Fitting a minibinder to a DUF6922 domain-containing protein

The site on this DUF6922 domain-containing protein poses a problem of mixed chemistry. Its helices display aromatic and aliphatic side chains alongside lysine and arginine, so a binder must cover greasy surface without stranding polar groups away from water. Target and binder are modelled together, and every structure and outcome here is a prediction rather than a measurement.

The target sequence is: MELSAFIFWDTDYTKIDWQKKARYVLERVVMFGTANDWRTSLKYYGKEKILSELQQSKILDAKCVSFLSCIFNVPKEDFRCYTNNQSENIHWNF

The starting minibinder, 91 residues long, is: SRDVRTFRKLVKVAQEILLGDFDEYSDKKKIRLMRAAVKLAKYLIKRFGLSYEALEVEEPSLSEEFIQKFKDSLMALVFELSENFFPNEIN

Backbone model:
């Protein structure tokens, strides 16, 4: 597995467990990765694993959710980050 | 609207290039898909006042260097425009 080391600035790239840390890896790829990082992730994890992990992420911003919803053709409501935003916005917009 | 239809077509081409087996396609199929993406991207880039040099070419190249820049630009364009065409209910 060969990804851009610069998107993992906060850890030892050579010690990343690509299977156990899949969600962390995929979050960094979608937020900061190149198209080549994206393609490498698709080959390693597969489309279903990527979608499942990112739907459960707690750290993706609205732009990442919109991109993933768009490119995978799935509703934004399937993403935990979107559902959590709805709840927090209700709190903010009394 | 033309903007929505153009973006939907761009996303379909982007799915082939970014998610599919694009690197394993024939040279003819690669260039055909990139030409389609360029045509669609040029409209949207001009429409929204953006700039993506690799998507604004007269003719895409099959060089590895160009294809890498092309894929990066295509992903960035879809990323930039996705909120415009898939708005959040909160927004």
């Amino acid at each position: 597995m060969e990804l851009s080391a610069f998107i993992f600035w906060d850890t030892d790239y050579t010690k990343i467990d690509w299977q156990k840390k899949a969600r962390y890896v995929l979050e960094r790829v979608v937020m900061f990765g190149t198209a080549n990082d994206w393609r490498t992730s698709l080959k390693y994890y597969g489309k279903e694993k990527i979608l499942s992990e990112l739907q459960q992420s707690k750290i993706l911003d609205a732009k990442c959710v919109s991109f993933l919803s768009c490119i995978f053709n799935v509703p934004k409501e399937d993403f935990r980050c979107y559902t959590n935003n709805q709840s927090e916005n209700i709190h903010w917009n009394f | 609207s033309r903007d929505v239809r153009t973006f939907r077509k761009l996303v379909k081409v982007a799915q082939e290039i970014l998610l599919g087996d694009f690197d394993e396609y024939s040279d003819k199929k690669k260039i055909r898909l990139m030409r389609a993406a360029v045509k669609l991207a040029k409209y949207l880039i001009k429409r929204f006042g953006l700039s993506y040099e690799a998507l604004e070419v007269e003719e895409p190249s099959l060089s590895e260097e160009f294809i890498q820049k092309f894929k990066d630009s295509l992903m960035a364009l879809v990323f930039e425009l996705s909120e415009n065409f898939f708005p959040n209910e909160i927004n």

At the outset, the binder's first helix sets Phe7 and Val11 against target Cys70, and Gln15 against target Ile71. Its third helix lays Met75, Val78 and Phe79 over target Phe67. Each step changes the best design so far, called the incumbent.

How does M75W change affinity for the target? It probably lowers it, so the starting design stays. Binder Met75 rests against target Thr34, Ala35, Trp38 and Phe67. Tryptophan gives up Thr34, and the salt bridge from binder Glu80 to target Lys63 disappears. A rigid double ring may fit here less easily than a flexible chain.

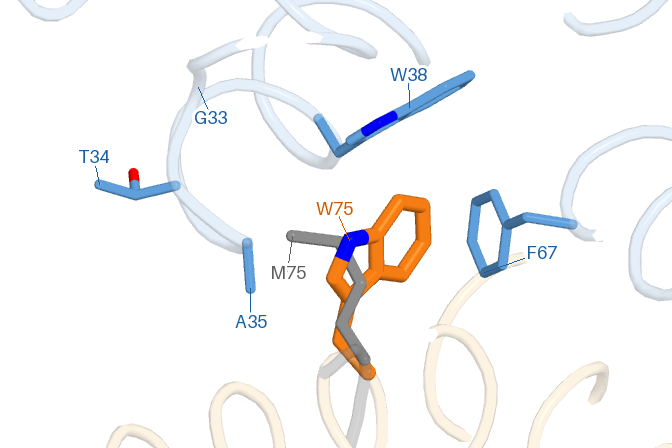
M75W is shown with target Thr34, Ala35, Trp38 and Phe67, with the old side chain gray, the new one orange and target residues blue. Only one of the repeated predictions is pictured each time, with dashes for its possible hydrogen bonds; the text counts only contacts that most of the models share.

Could you tell me whether the K71Q variant loses or gains affinity relative to the incumbent? It is predicted to gain, and becomes the incumbent. On the binder's third helix, Lys71 only grazes target Ala35, whereas Gln71 hydrogen-bonds to target Arg39. A neutral amide plausibly suits that arginine better than another positive charge does. Nearby contacts also rearrange, with the backbone of binder Leu18 gaining a hydrogen bond to target Trp38.

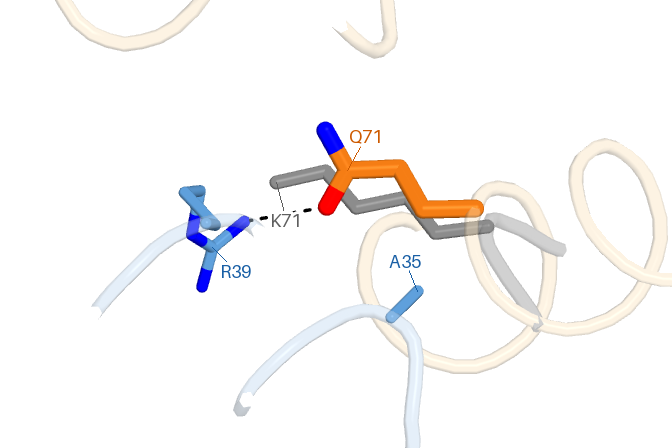
K71Q is shown with target Ala35 and Arg39.

Does the Q15R+F79M variant bind less well than the incumbent? No, it is predicted to bind better, and both changes carry forward. Binder Arg15 keeps glutamine's hydrogen bonds to the backbone of target Cys70 and Ile71 and also reaches Asn73. Binder Met79 retains phenylalanine's contacts with target Val30, Lys63 and Phe67 but leaves Cys64. Longer reach at one position or suppler packing at the other could help, but neither change is tested alone.

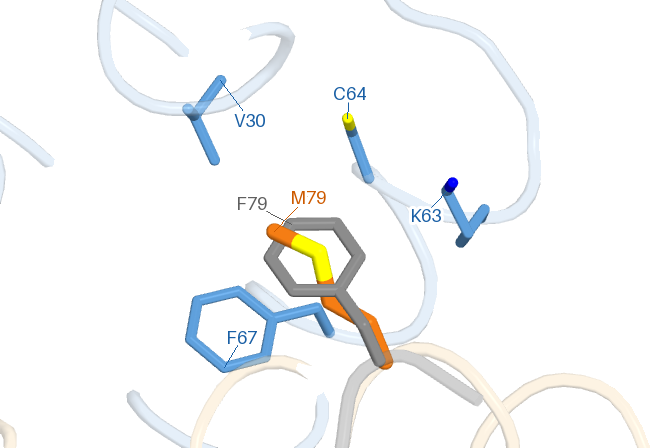
F79M is shown with target Val30, Lys63, Cys64 and Phe67.

How does L18V change affinity? It probably lowers it, and leucine stays. At this position in the binder's first helix, either residue makes a backbone hydrogen bond to target Trp38, and valine adds packing against that residue. The contacts do not explain the decline.

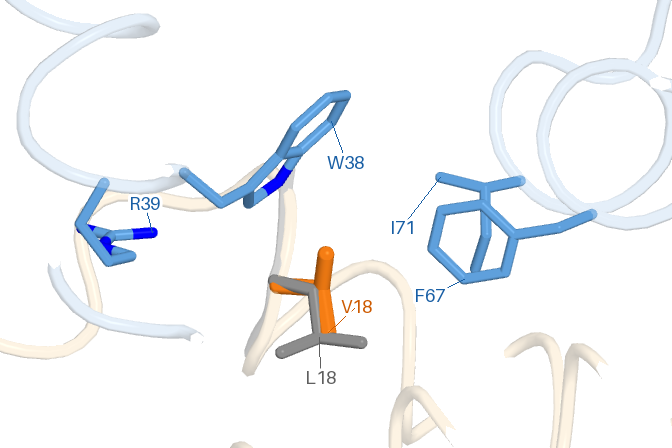
L18V is shown with target Trp38, Arg39, Phe67 and Ile71.

Does M79W lose or gain affinity relative to the incumbent? It is predicted to lose, so methionine remains. Binder Trp79 meets target Val30, Lys63 and Phe67, as methionine does, and adds Cys64. Touching more of the target need not mean fitting it better, and the large indole may crowd this patch.

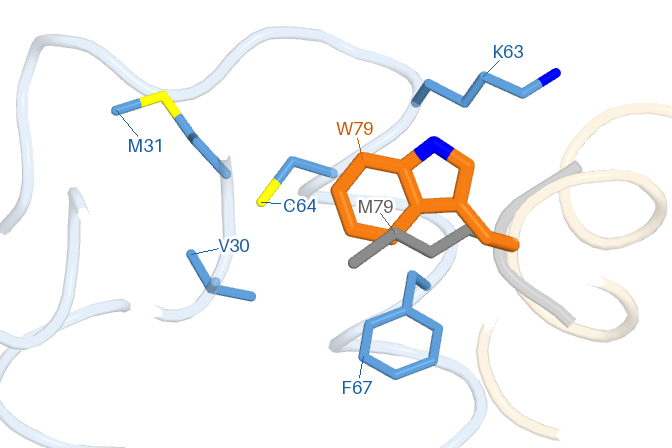
M79W is shown with target Val30, Met31, Lys63, Cys64 and Phe67.

Does M75W+M79D bind less well than the incumbent? Yes, far less well in the model, and the pair is dropped. Binder Trp75 trades target Ala35 for Val30, Asp79 loses target Val30, and binder Ser82 loses its hydrogen bond to the backbone of target Phe67. M75W is unfavorable alone in the starting design, and a carboxylate beside a hydrophobic ring plausibly adds the cost of shedding water.

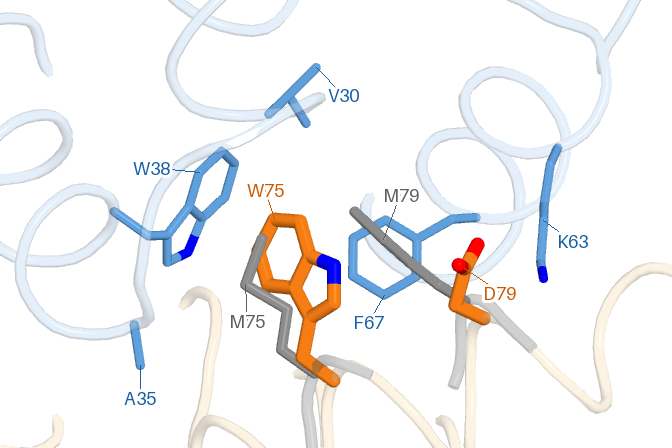
M75W+M79D is shown with target Val30, Ala35, Trp38, Lys63 and Phe67.

What does F7V+V11A do to affinity? It probably lowers it, and the incumbent stands. Binder Phe7 and Val11 cover target Cys70, but Val7 makes no lasting contact and Ala11 scarcely reaches it. Binder Arg15 also loses its hydrogen bond to the backbone of target Ile71. The smaller pair seems to leave the first helix poorly supported, although each change's share is unknown.

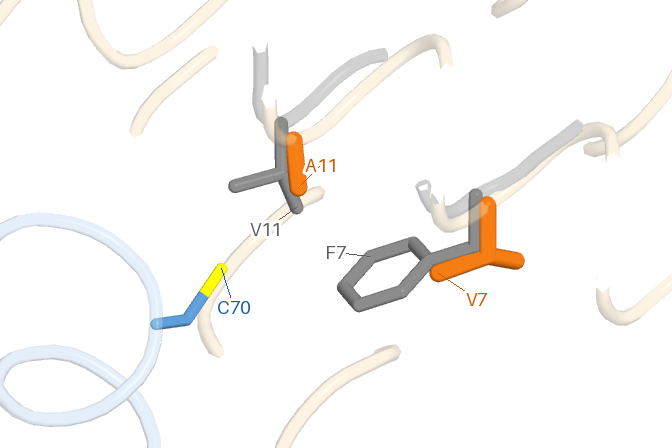
F7V+V11A is shown with target Cys70.

Would you expect M75W+E83K to lose or gain affinity? The prediction is a loss, and neither change is kept. Binder Trp75 again exchanges target Ala35 for Val30. Farther along the third helix, Glu83 lies against target Ala62 and Lys63, while Lys83 merely brushes Ser66. Repulsion from target Lys63 is possible, but the tryptophan could account for the result by itself.

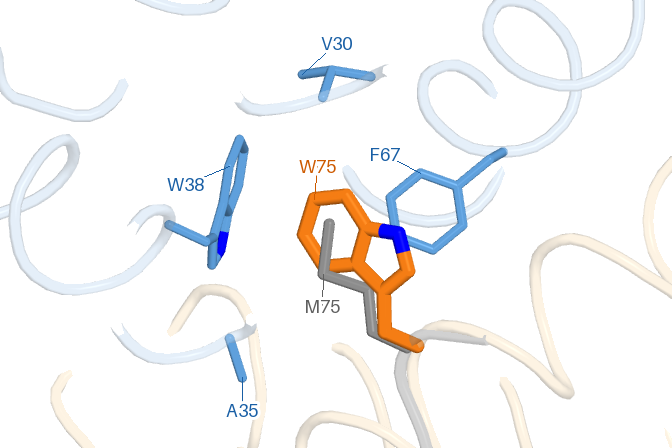
M75W is shown with target Val30, Ala35, Trp38 and Phe67.

Does R15L+D23E bind less well than the incumbent? Yes, predicted binding is far weaker, and the pair is discarded. Binder Leu15 still touches target Ile71 but loses Asn73, and its side chain cannot hydrogen-bond to the target backbone. In the binder's loop, Glu23 preserves the salt bridges of Asp23 to target Arg39 and Lys43. Binder Leu18 and Ser82 lose their hydrogen bonds to the target too, suggesting a wider disturbance that cannot be assigned to either change.

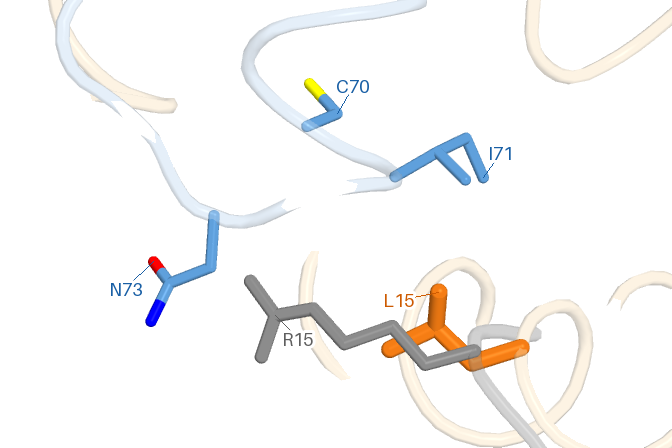
R15L is shown with target Cys70, Ile71 and Asn73.

How does R15K+D23K change affinity? It probably lowers it greatly, so the incumbent holds. Binder Lys15 keeps the positive charge and the contact with target Ile71, but loses Asn73 and the hydrogen bonds to the target backbone. Binder Lys23 forfeits the salt bridges to target Arg39 and Lys43 and finds no stable partner. Charge reversal beside these basic residues is a likely cost, though it is not isolated.

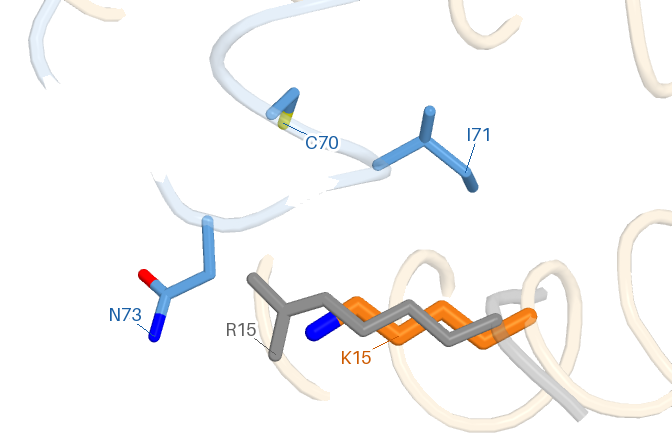
R15K is shown with target Cys70, Ile71 and Asn73.

Does L18R lose or gain affinity relative to the incumbent? It is predicted to lose heavily and is set aside. Binder Leu18 hydrogen-bonds through its backbone to target Trp38, but the variant cannot be placed reliably on the target, so its contacts are unknown. A long, charged side chain may be hard to accommodate near this hydrophobic surface.

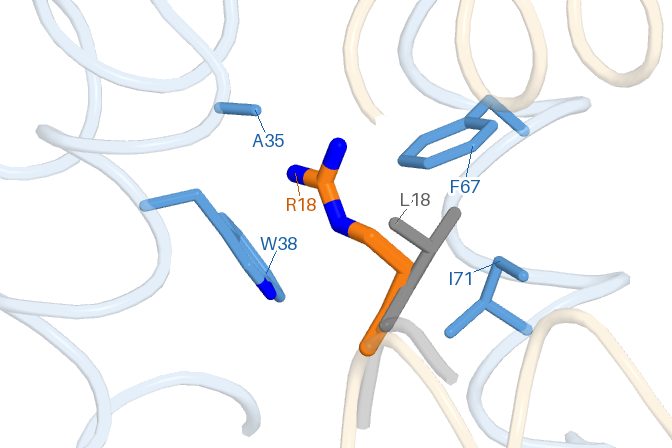
L18R is shown with target Ala35, Trp38, Phe67 and Ile71.

Does R15E+E83T bind less well than the incumbent? No, it is predicted to bind about as well, and the incumbent stays. Binder Glu15 retains only the packing against target Ile71, and Thr83 keeps target Lys63 while leaving Ala62. Binder Leu18 gains contact with target Phe67, which might compensate. The hydrogen bonds of Arg15 thus appear dispensable here, so their loss alone is unlikely to explain the steep declines when positions 15 and 23 change together.

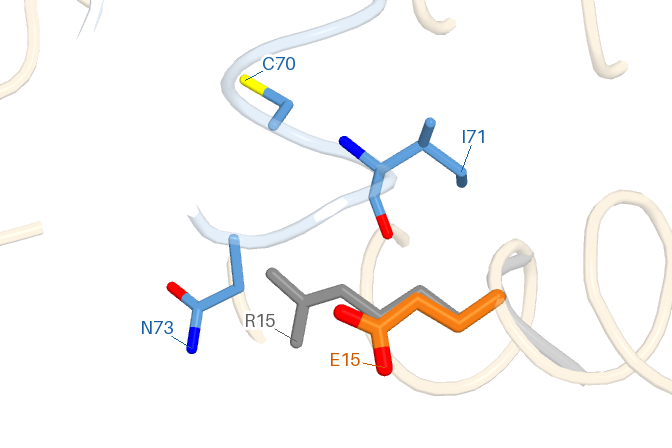
R15E is shown with target Cys70, Ile71 and Asn73.

How does E83D+N91S change affinity? It probably leaves it about the same, and neither change is adopted. The shorter binder Asp83 stays against target Lys63 but loses Ala62. At the binder's tail, Asn91 only skims target Ser69, Asn73 and Val74, and Ser91 has no persistent contact. Little seems to depend on what is lost.

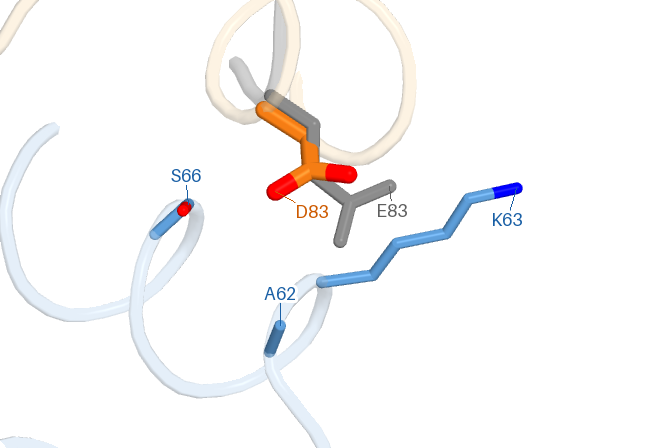
E83D is shown with target Ala62, Lys63 and Ser66.

Can you tell whether L19G loses or gains affinity? It is predicted to gain, and becomes the incumbent. Binder Leu19, in the loop after the first helix, nestles against target Leu42, Lys47, Ile71 and Phe72. Glycine gives up that packing and makes a backbone hydrogen bond to target Arg39. Binder Ser82 gains contact with target Cys70, while other interactions lapse, including the salt bridge from binder Asp23 to target Lys43. Glycine's backbone freedom may let the loop settle in a way that outweighs these losses.

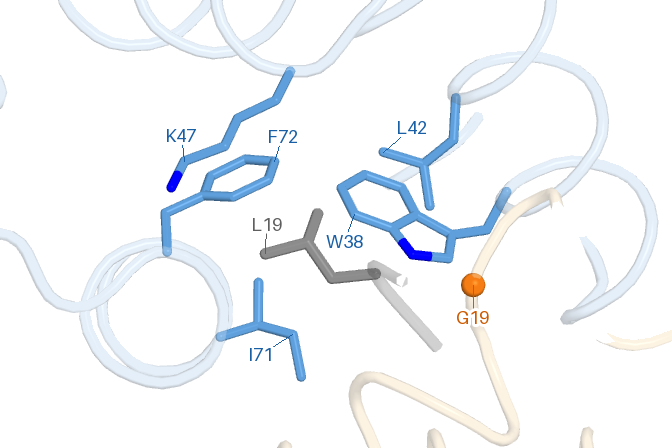
L19G is shown with target Trp38, Leu42, Lys47, Ile71 and Phe72.

Does E83N bind less well than the incumbent? No, modelled binding is about the same, and glutamate stays. Binder Asn83 keeps contact with target Ala62 and Lys63, but hydrogen-bonds to Ser66 instead of the Lys63 backbone. Binder Asn91 gains a backbone hydrogen bond to target Asn73, while Ser82 loses its bond to target Phe67. These exchanges appear to balance.

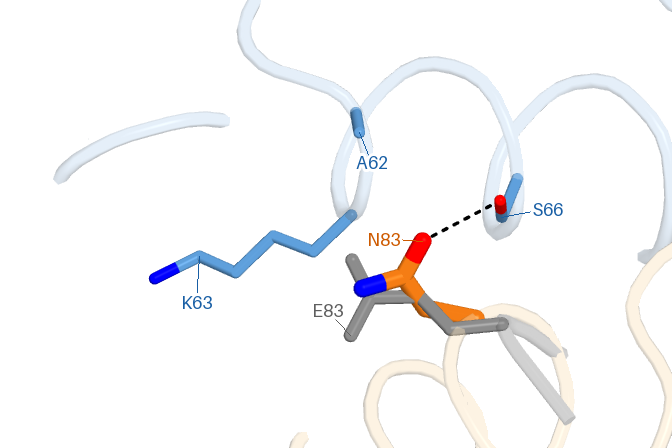
E83N is shown with target Ala62, Lys63 and Ser66.

What does G20I+F85W do to affinity? It probably lowers it sharply, and both changes are dropped. These binder loop positions lie at the fringe, Gly20 near target Arg39, Leu42 and Lys43, and Phe85 near target Lys76. The variant yields no trustworthy bound arrangement, so contacts cannot explain the result. Isoleucine might restrict the loop, or tryptophan might lack room.

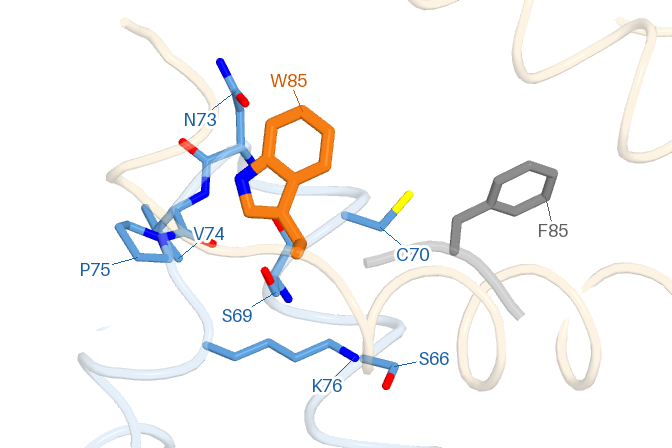
F85W is shown with target Ser66, Ser69, Cys70, Asn73 and Lys76, with the variant superimposed on the earlier design's pose.

Does G19W lose or gain affinity relative to the incumbent? It is predicted to lose a great deal, so glycine remains. Binder Trp19 recovers leucine's former contacts with target Leu42, Lys47, Ile71 and Phe72, and binder Asp23 again pairs with target Lys43. However, the backbone hydrogen bond to target Arg39 goes, and binder Met79 loses target Val30. Together with L19G, this suggests that loop conformation matters more here than hydrophobic coverage.

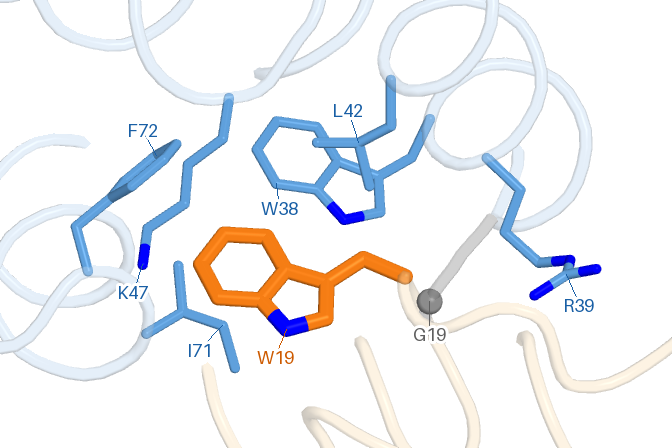
G19W is shown with target Trp38, Arg39, Leu42, Lys47, Ile71 and Phe72.

Does D72S+E83R bind less well than the incumbent? Yes, it is expected to bind less well and is not kept. Asp72, on the binder's third helix, hydrogen-bonds to the backbone of target Ala35, which serine hardly reaches. Binder Arg83 still touches target Lys63 but loses Ala62 and the bond to the Lys63 backbone, and binder Ser82 slips off target Cys70. The lost hydrogen bonds or the positive charge beside a lysine could each contribute.

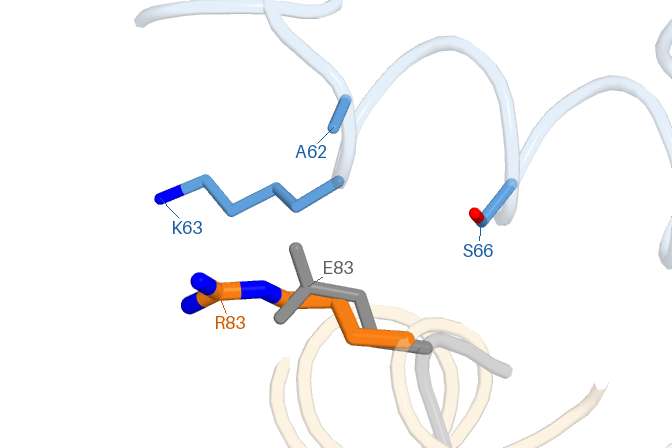
E83R is shown with target Ala62, Lys63 and Ser66.

How does F22E+S82Y change affinity? It probably lowers it greatly, and the incumbent stands. In the binder's loop, Glu22 leans on target Arg39, which Phe22 only grazes. Binder Tyr82 keeps target Ser66 and Cys70 and reaches Lys76, but loses serine's bond to the Phe67 backbone. The binder shifts, gaining some contacts while Phe7 leaves target Cys70 and Gly19 loses its bond to target Arg39. Tyrosine's bulk may force that movement, but the changes are not tested separately.

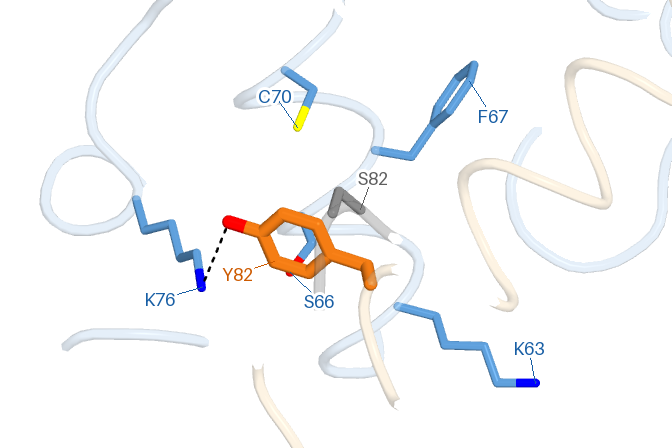
S82Y is shown with target Lys63, Ser66, Phe67, Cys70 and Lys76.

The best design overall carries Q15R+L19G+K71Q+F79M. It is predicted to bind far better than the starting design, and its interface is modelled with confidence.

Its sequence is: SRDVRTFRKLVKVAREILGGDFDEYSDKKKIRLMRAAVKLAKYLIKRFGLSYEALEVEEPSLSEEFIQKFQDSLMALVMELSENFFPNEIN

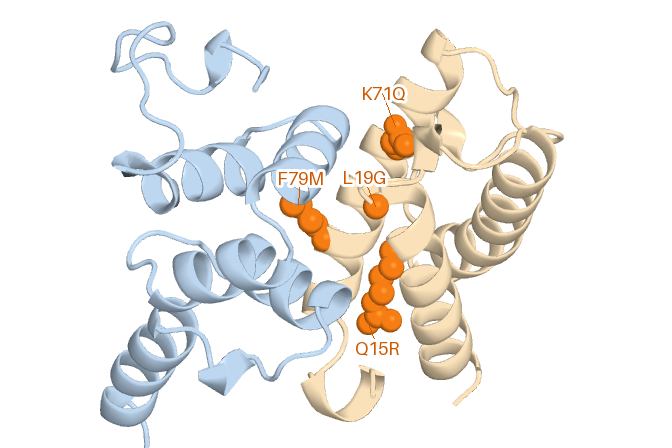
The final complex is shown with the target pale blue, the binder pale orange and the side chains that differ from the start as orange spheres.

The predictions favor a hydrophobic center built from adaptable side chains. Binder Met75, Val78 and Met79 cover target Phe67, with the methionines extending to Trp38 and Val30, and tryptophan in place of either methionine fares worse. Binder Phe7 and Val11 cover target Cys70 and are best not shortened together. Small, polar Ser82 appears to suit the close approach to target Ser66 and Phe67.

Around that center, the models favor binder groups that complement the target's basic residues and exposed backbone: neutral Gln71 rather than lysine, acidic Asp23 facing target Arg39, and Asp72 beside target Ala35, although the evidence for the aspartates comes from paired changes. Binder Arg15 bonds to the backbone of target Cys70 and Ile71 but does not appear essential. Binder position 83 tolerates several acidic or neutral polar residues, while positive ones occur only in pairs that fare worse.

Where the binder's first helix turns into a loop, the predictions favor leucine at 18 and glycine at 19, and give reason for caution about replacing Gly20. They argue against valine or arginine at 18, and against a bulky hydrophobic residue at 19 even when it touches more of the target.